The binder covers a patch of a bacterial PemK/MazF family toxin, from a type II toxin-antitoxin system, where strands meet loops. Nonpolar side chains lie there beside positively charged ones, and the loops offer backbone groups for hydrogen bonding. The binder is a helical miniprotein of 90 residues. All structures and outcomes here are computed predictions, untested by experiment.

Target sequence: MYNQREIVLVPFPYSDLTSVKRRPVVILSNNRFNENRKDLVVAAITSKEFTDEYSVIITNNELEYGILPEPSVIKISKLFTIHKSKVVKKFSILNHSSFEEVTKKLRLLFENG

Starting binder sequence: MSLEEQIEEILEELEEEAKNEENPEWDIAYTATEIYELFRENGKSIEEYKEFAESVREKYSGFSPELLDEFISAMEKVAKKYGIKEEELQ

A model of the two together, with the target as the first chain:
């Protein structure tokens, strides 16, 4: 079972086919959506130096458990779907206050304007 | 299986993952937390976890020095986070 706000590691193959990069993503889709479907709606997490107005900065304080390897950002504009079978590890879960900021940025992204 | 044997299996898995990944830093951070949770499940203190972190380079000297550096750094971050958390609960 995958829950909203969970941070998971997913594979991202490189073009050389000899190595695989695992990328962190945060689950955006709510639990009702997640329960009976094959796919999750997620946003990419990258290093902090790639911030813009549609990013949410996260540090270790924003995780309910565990630590980040470096200060990071959730890139709201980098949303996509991924099949549940691609999830490698359940890395952590984002606290509620940070996820509220994520939802605010999602609304901003999709507003008319 | 003993705590020491469980830790060794976890670290052997991490070393294999690191050989097969270009950028294993997320797996290293995950593993540092996993070992902390294992210490806590076995009644070990945050101080015992810190002592383990100090012993890692010598105890696992057969592993990649770069991997050990990153792993030790991750354990220090875990110790910092959970040391503060435990103080707040007191």
């Amino acid at each position: 079972m995958y829950n909203q706000r969970e941070i998971v590691l997913v594979p991202f193959p490189y073009s050389d086919l000899t190595s695989v990069k695992r990328r962190p993503v945060v689950i955006l889709s709510n639990n009702r959506f997640n329960e009976n479907r094959k796919d999750l709606v997620v946003a990419a997490i990258t290093s902090k130096e790639f911030t813009d107005e549609y990013s949410v900065i996260i540090t270790n304080n924003e995780l309910e458990y565990g630590i980040l390897p470096e200060p990071s950002v959730i890139k709201i504009s980098k949303l996509f779907t991924i099949h549940k079978s691609k999830v490698v590890k359940k890395f952590s879960i984002l606290n509620h206050s940070s996820f509220e900021e994520v939802t605010k940025k999602l609304r901003l992204l999709f507003e008319n304007g | 299986m003993s705590l020491e044997e469980q830790i060794e299996e976890i670290l052997e898995e991490l070393e294999e993952e690191a050989k097969n990944e270009e950028n294993p830093e997320w797996d290293i951070a995950y593993t540092a937390t996993e070992i902390y949770e294992l210490f806590r499940e076995n009644g070990k203190s945050i101080e015992e976890y810190k002592e383990f972190a100090e012993s890692v380079r010598e105890k696992y000297s057969g592993f990649s020095p770069e991997l050990l550096d990153e792993f030790i750094s991750a354990m220090e971050k875990v110790a910092k986070k959970y040391g503060i958390k435990e103080e707040e609960l007191q």

At the start, binder helix 2 sets Trp26 against the target's Leu9, Pro24, Ile45, Leu68, Pro69 and Phe91. The binder's Glu17 and Asp27 form salt bridges with target Arg22 and Lys89, while helix 4 meets the target loop around Gly66 and Ile67. Each variant is made from the running best, initially this design.

The K77V variant's predicted affinity for the target is maintained. In binder helix 4, Lys77 rests against target Ile67 and hydrogen bonds to the backbone of Pro69. Valine keeps only the nonpolar contact, which suggests that this hydrogen bond is dispensable. The swap is not carried forward.

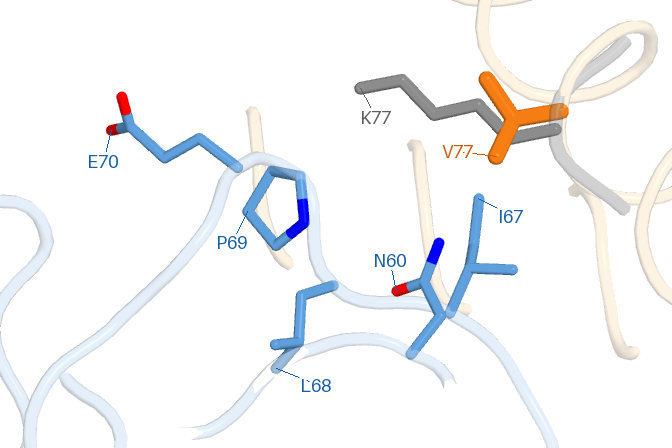
K77V beside target Ile67 and Pro69, with the old side chain gray, the new one orange and target residues blue. The close-ups each come from a single predicted structure, whose polar contacts are dashed; some don't hold up in repeat predictions, and the text doesn't count them.

Following E25D and Y82F, the target is predicted to be bound less well than by the running best. Asp25 in binder helix 2 still touches target Pro69 and still holds a negative charge near Glu70. In helix 4, Phe82 lies against target Tyr65 and Gly66 but lacks tyrosine's hydroxyl, and the hydrogen bond to the Gly66 backbone disappears. That is a plausible cost, though the swaps are not separated, and neither is kept.

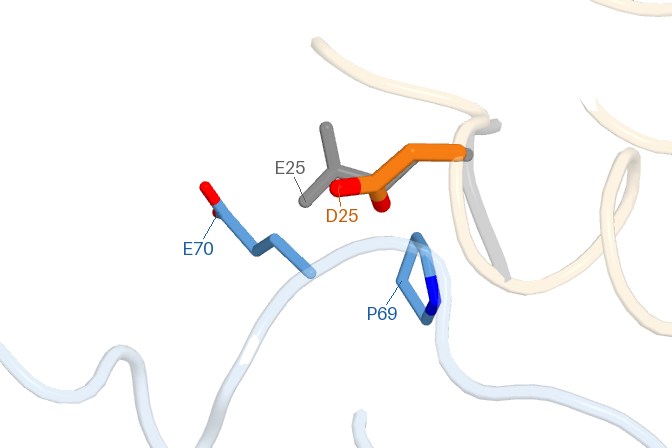
E25D beside target Pro69 and Glu70.

E17A with A29M in the binder is expected to lower affinity sharply. Alanine in helix 1 cannot form Glu17's salt bridges to target Arg22 and Lys89. In helix 2, Met29 retains Ala29's contacts with target Ile67 and Pro69 but loses Phe91, and several other contacts along the target loop lapse. Lost charge pairing, crowding by methionine or both could be responsible. The pair is dropped.

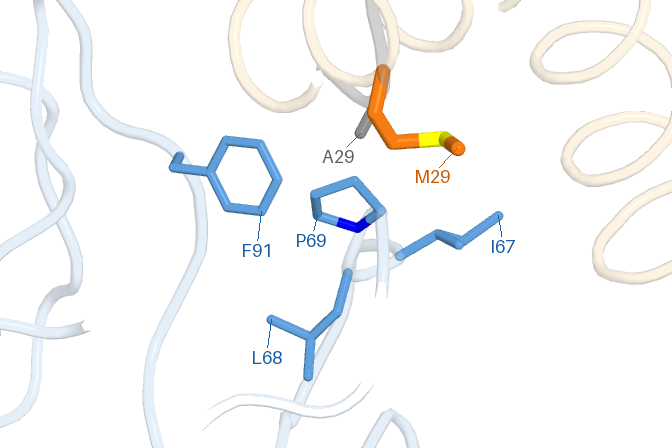
A29M among target Ile67, Pro69 and Phe91.

E25W and Y30V are evaluated together for their effect on binding, and the prediction is strongly unfavorable. Binder Trp25 keeps the contact with target Pro69 and removes the like charge near Glu70. Further along helix 2, Tyr30 lies against target Lys89 and Phe91, whereas Val30 reaches only Phe91. Valine's short reach and modest helix propensity may matter, as may the bulk of tryptophan. Neither is retained.

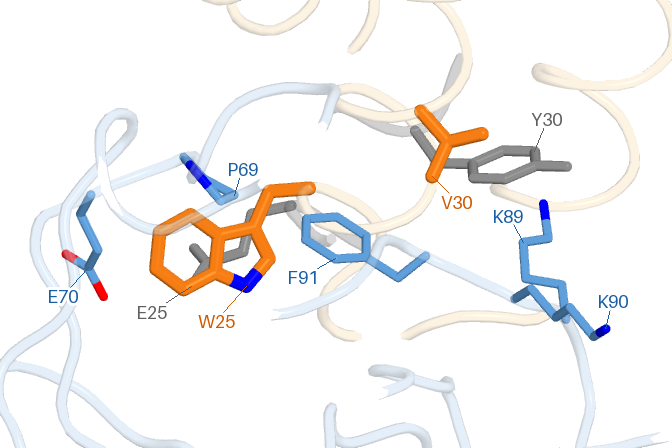
Y30V and E25W with target Pro69, Glu70, Lys89 and Phe91.

The W26F variant's computed affinity for the target decreases steeply. The binder adopts a different pose, in which Phe26 keeps target Pro24 and Ile45 and meets Thr46 and Ser47, but leaves Leu9, Leu68, Pro69 and Phe91. The smaller ring apparently cannot span the nonpolar surface that the indole covers, so Trp26 stays.

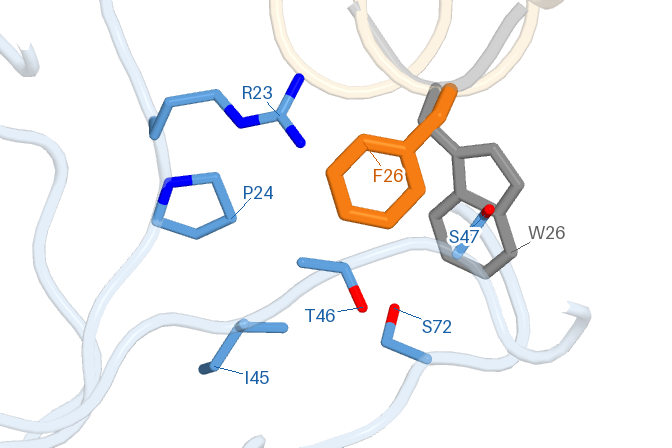
W26F near target Pro24, Ile45, Thr46 and Ser47, with the old binder laid onto the new pose.

Following Y30W, the target is expected to be bound more weakly than by the running best. The pose changes again. Binder Trp30 keeps target Phe91, gives up Lys89, meets Leu9, Arg23, Pro24 and Pro69, and hydrogen bonds to the Arg22 backbone. Several of these are the usual partners of binder Trp26, so the added indole may compete for the same site. The swap is set aside.

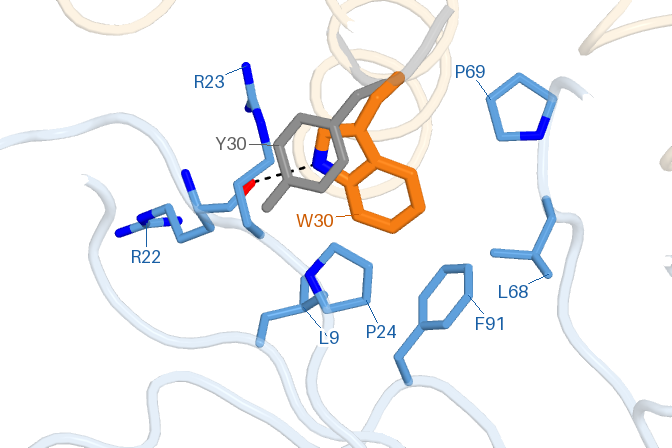
Y30W near target Leu9, Arg22, Pro24 and Phe91, with the old binder laid onto the new pose.

D27E with L67V in the binder is expected to leave affinity intact. In helix 2, the longer Glu27 preserves the salt bridge to target Arg22 but not that to Lys89, and binder Glu17 loses its own bridge to Arg22. Each of these basic residues still has an acidic partner, which may suffice. Binder position 67, in helix 4, makes no lasting target contact before or after. The running best is unchanged.

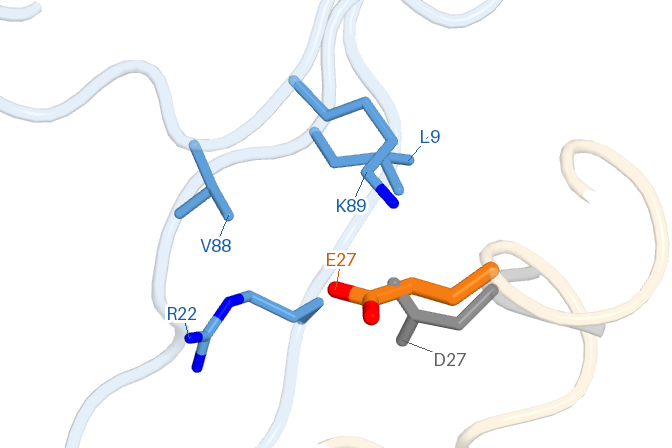
D27E beside target Leu9, Arg22 and Lys89.

For E25Y with W26I, the predicted effect on binding is strongly unfavorable. Before the swaps, binder Glu25 touches target Pro69 and Trp26 covers the nonpolar patch. Afterward the binder cannot be placed reliably, so there are no new contacts to interpret. Loss of the indole is a reasonable suspect given W26F, but it is not isolated here. Both swaps are discarded.

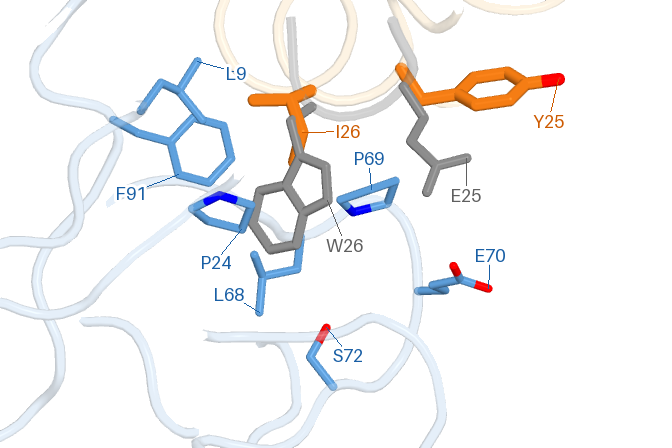
W26I and E25Y with target Leu9, Pro24, Pro69, Glu70 and Phe91.

With E25T and K81G, the variant's modelled affinity decreases. Binder Thr25 still touches target Pro69, without a charge to oppose Glu70. In helix 4, Lys81 donates hydrogen bonds to the backbone of target Asn60, Leu63 and Gly66 and lies along Ile67, while Gly81 merely grazes Ile67. Losing those bonds, along with glycine's tendency to loosen helices, probably outweighs any electrostatic relief. The pair is not kept.

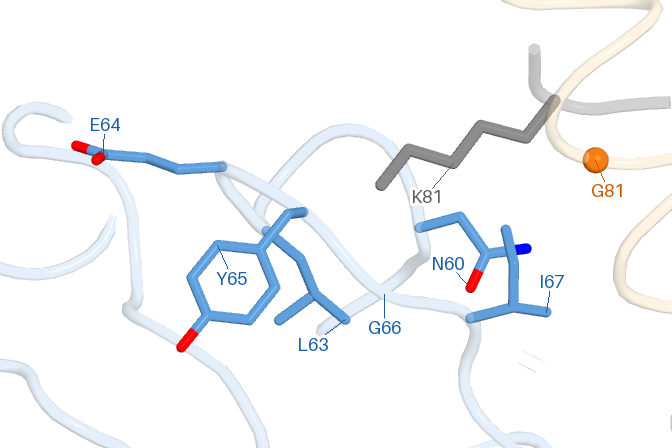
K81G beside target Asn60, Leu63, Gly66 and Ile67.

Following E21L and D27Y, predicted binding is weaker than that of the running best. Leu21, in the binder loop before helix 2, stays against target Arg22 but forfeits glutamate's salt bridge. Binder Tyr27 leans on target Lys89 in place of aspartate's bridges to Arg22 and Lys89, and binder Glu17 also loses its bridge to Lys89. Together the swaps may remove too much negative charge opposite this basic patch, and the variant is dropped.

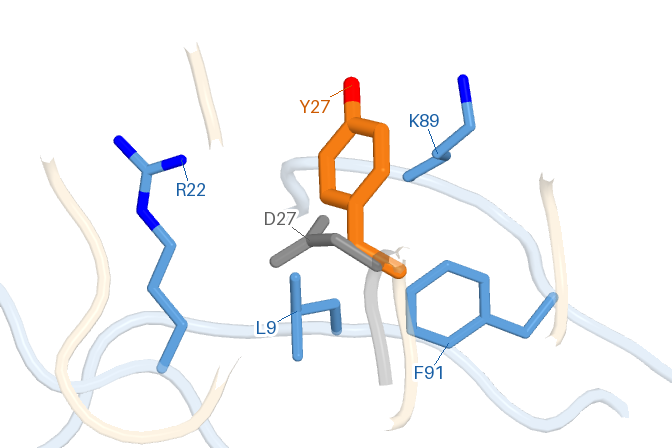
D27Y among target Leu9, Arg22, Lys89 and Phe91.

N20P with A74Y in the binder is expected to lower affinity for the target. Asn20 in helix 1 brushes target Ser19 and Val20, whereas Pro20 has no stable contact. In helix 4, Tyr74 turns alanine's glancing contact with target Ile67 into packing against Ile67 and Pro69, but binder Ala29 parts from target Phe91. Proline may distort the helix end, or tyrosine may wedge the surfaces apart. Neither goes forward.

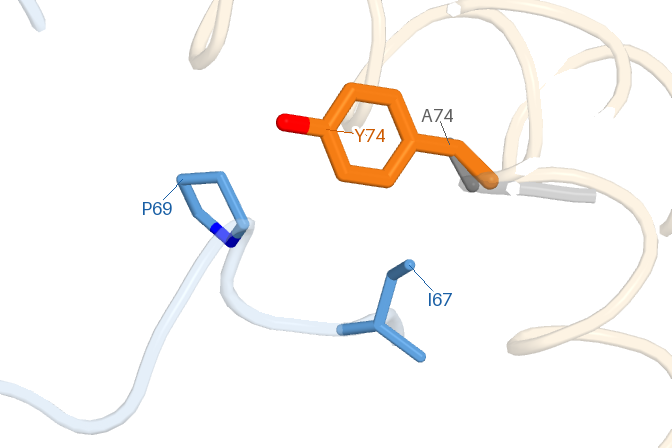
A74Y beside target Ile67 and Pro69.

E25K and Y30L are evaluated together for their effect on binding, and the prediction is favorable. Binder Lys25 keeps the contact with target Pro69 and replaces the negative charge near Glu70 with a positive one, although no salt bridge appears. Binder Leu30 suits a helix and, like tyrosine but unlike valine, reaches target Lys89 as well as Phe91. Reduced repulsion and a better nonpolar fit are both plausible, and neither swap can take sole credit. This variant becomes the running best.

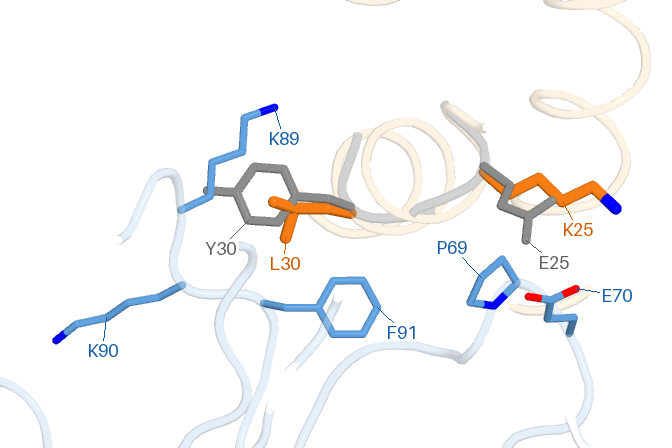
Y30L and E25K with target Pro69, Glu70, Lys89 and Phe91.

The D27E variant's predicted affinity is maintained relative to this new running best. Binder Glu27 again keeps the salt bridge to target Arg22 and loses that to Lys89. It also touches target Leu9, and binder Glu21 gains a bridge to Arg22. Either acid seems acceptable here, and Asp27 remains.

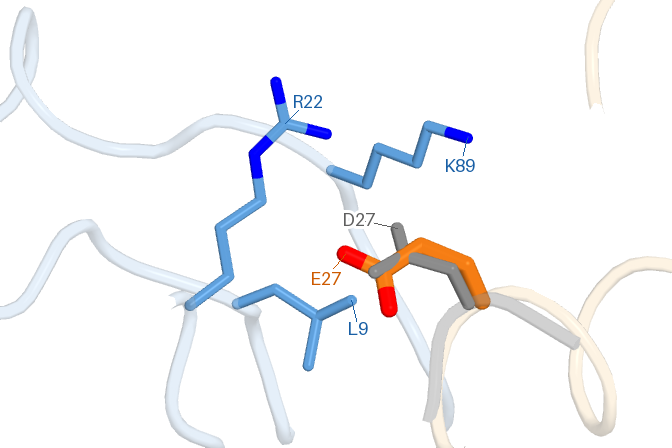
D27E with target Leu9, Arg22 and Lys89.

Following W26F on this background, the target is predicted to be bound far less well than by the running best. Binder Phe26 holds target Pro24, Leu68 and Pro69 and picks up Thr46 and Ser47, but loses Leu9, Ile45 and Phe91. Binder Ala29 also loses target Phe91. The repeated result suggests that an aromatic ring is not enough without tryptophan's breadth, and the swap is rejected.

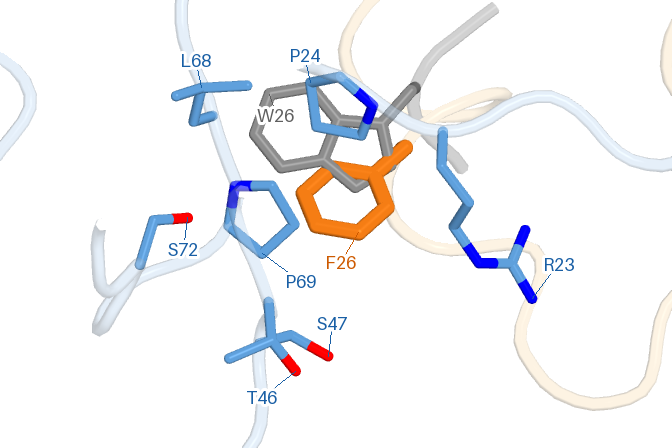
W26F among target Pro24, Thr46, Ser47, Leu68 and Pro69.

S55T with K81Y in the binder is expected to reduce affinity. Position 55, in helix 3, has no persistent target contact with either side chain. Binder Tyr81 lies against target Asn60 and Ile67 and keeps a hydrogen bond to the Asn60 backbone, but those to Leu63 and Gly66 are gone. A hydroxyl cannot serve several carbonyls as lysine's ammonium group can, which likely contributes. The running best stands.

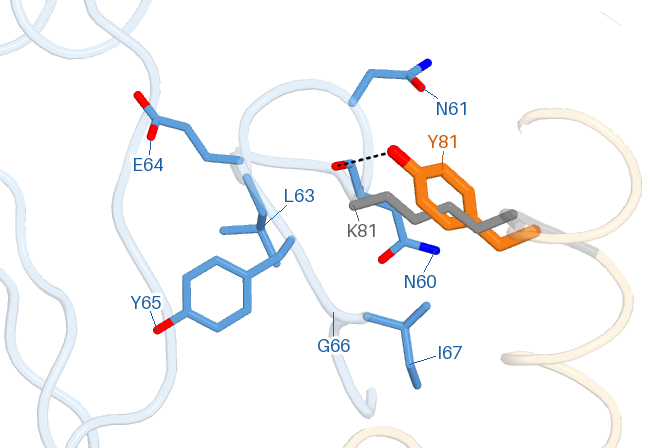
K81Y beside target Asn60, Leu63, Gly66 and Ile67.

For W26I with V78L, the computed effect on binding is strongly unfavorable. Binder Ile26 retains target Leu9, Pro69 and Phe91 but no longer reaches Pro24, Ile45 or Leu68. In helix 4, Leu78 adds target Gly66 to valine's contact with Ile67, while elsewhere binder Asp27 loses its bridge to target Lys89. An underfilled nonpolar site would fit every other replacement of Trp26, though V78L may contribute. Neither swap is kept.

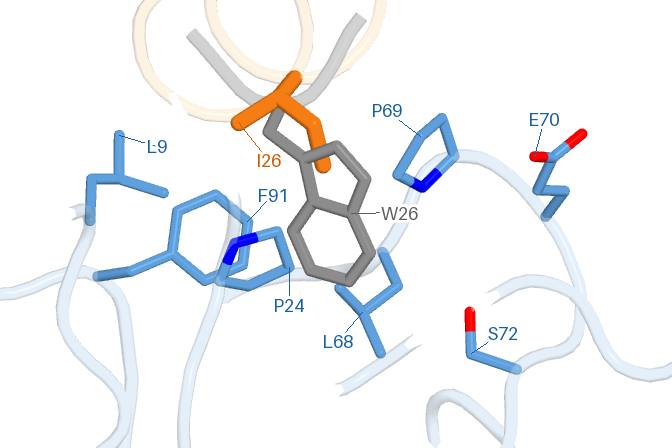
W26I among target Leu9, Pro24, Leu68, Pro69 and Phe91.

The E21L variant's predicted affinity for the target increases. In the running best, binder Glu21 lies against target Lys21 and Arg22 and hydrogen bonds to the Arg22 backbone, without a salt bridge. Leucine instead settles against target Val20 and Arg22, and binder Glu22 gains a backbone-to-backbone hydrogen bond with Val20. Nonpolar packing may help the loops align. The earlier decline with E21L and D27Y may therefore reflect the tyrosine, the joint loss of acids or the different background. E21L is carried forward.

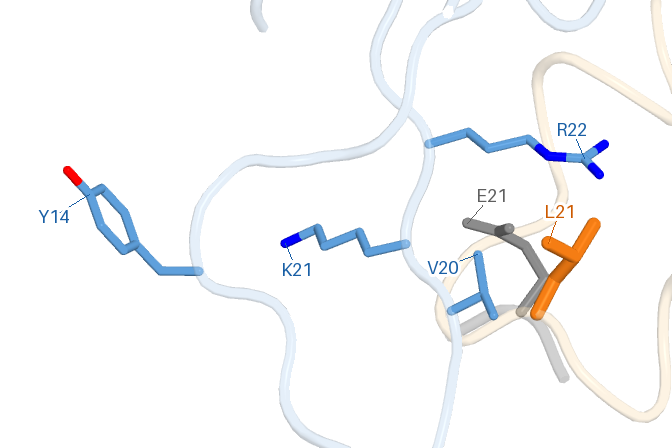
E21L beside target Tyr14, Val20, Lys21 and Arg22.

The best design overall carries E25K, Y30L and E21L. It is predicted to bind far better than the starting design, and its interface is modelled with confidence.

Final binder sequence: MSLEEQIEEILEELEEEAKNLENPKWDIALTATEIYELFRENGKSIEEYKEFAESVREKYSGFSPELLDEFISAMEKVAKKYGIKEEELQ

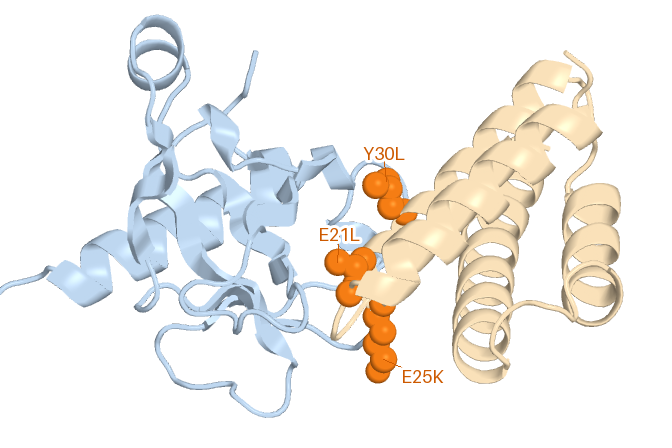
The final complex, with the target pale blue, the binder pale orange and the side chains changed by E21L, E25K and Y30L as orange spheres.

The predictions favor a binder built around tryptophan at position 26, spread across the target's nonpolar patch of Leu9, Pro24, Ile45, Leu68, Pro69 and Phe91. Around it, they favor acids at binder positions 17 and 27 to pair with target Arg22 and Lys89, and the hydrogen bond donors Lys81 and Tyr82 to meet the target backbone around Gly66. Leucine suits binder position 21, beside target Val20. Lysine at 25 and leucine at 30 are favored as a pair, while position 77 tolerates valine.

The predictions argue most clearly against shrinking binder Trp26 or placing another tryptophan at 30. With less certainty, because the swaps come in pairs, they also disfavor removing the acids at 17 and 27, replacing Lys81 or Tyr82, putting valine at 30 or proline at 20, and enlarging the alanines at 29 and 74.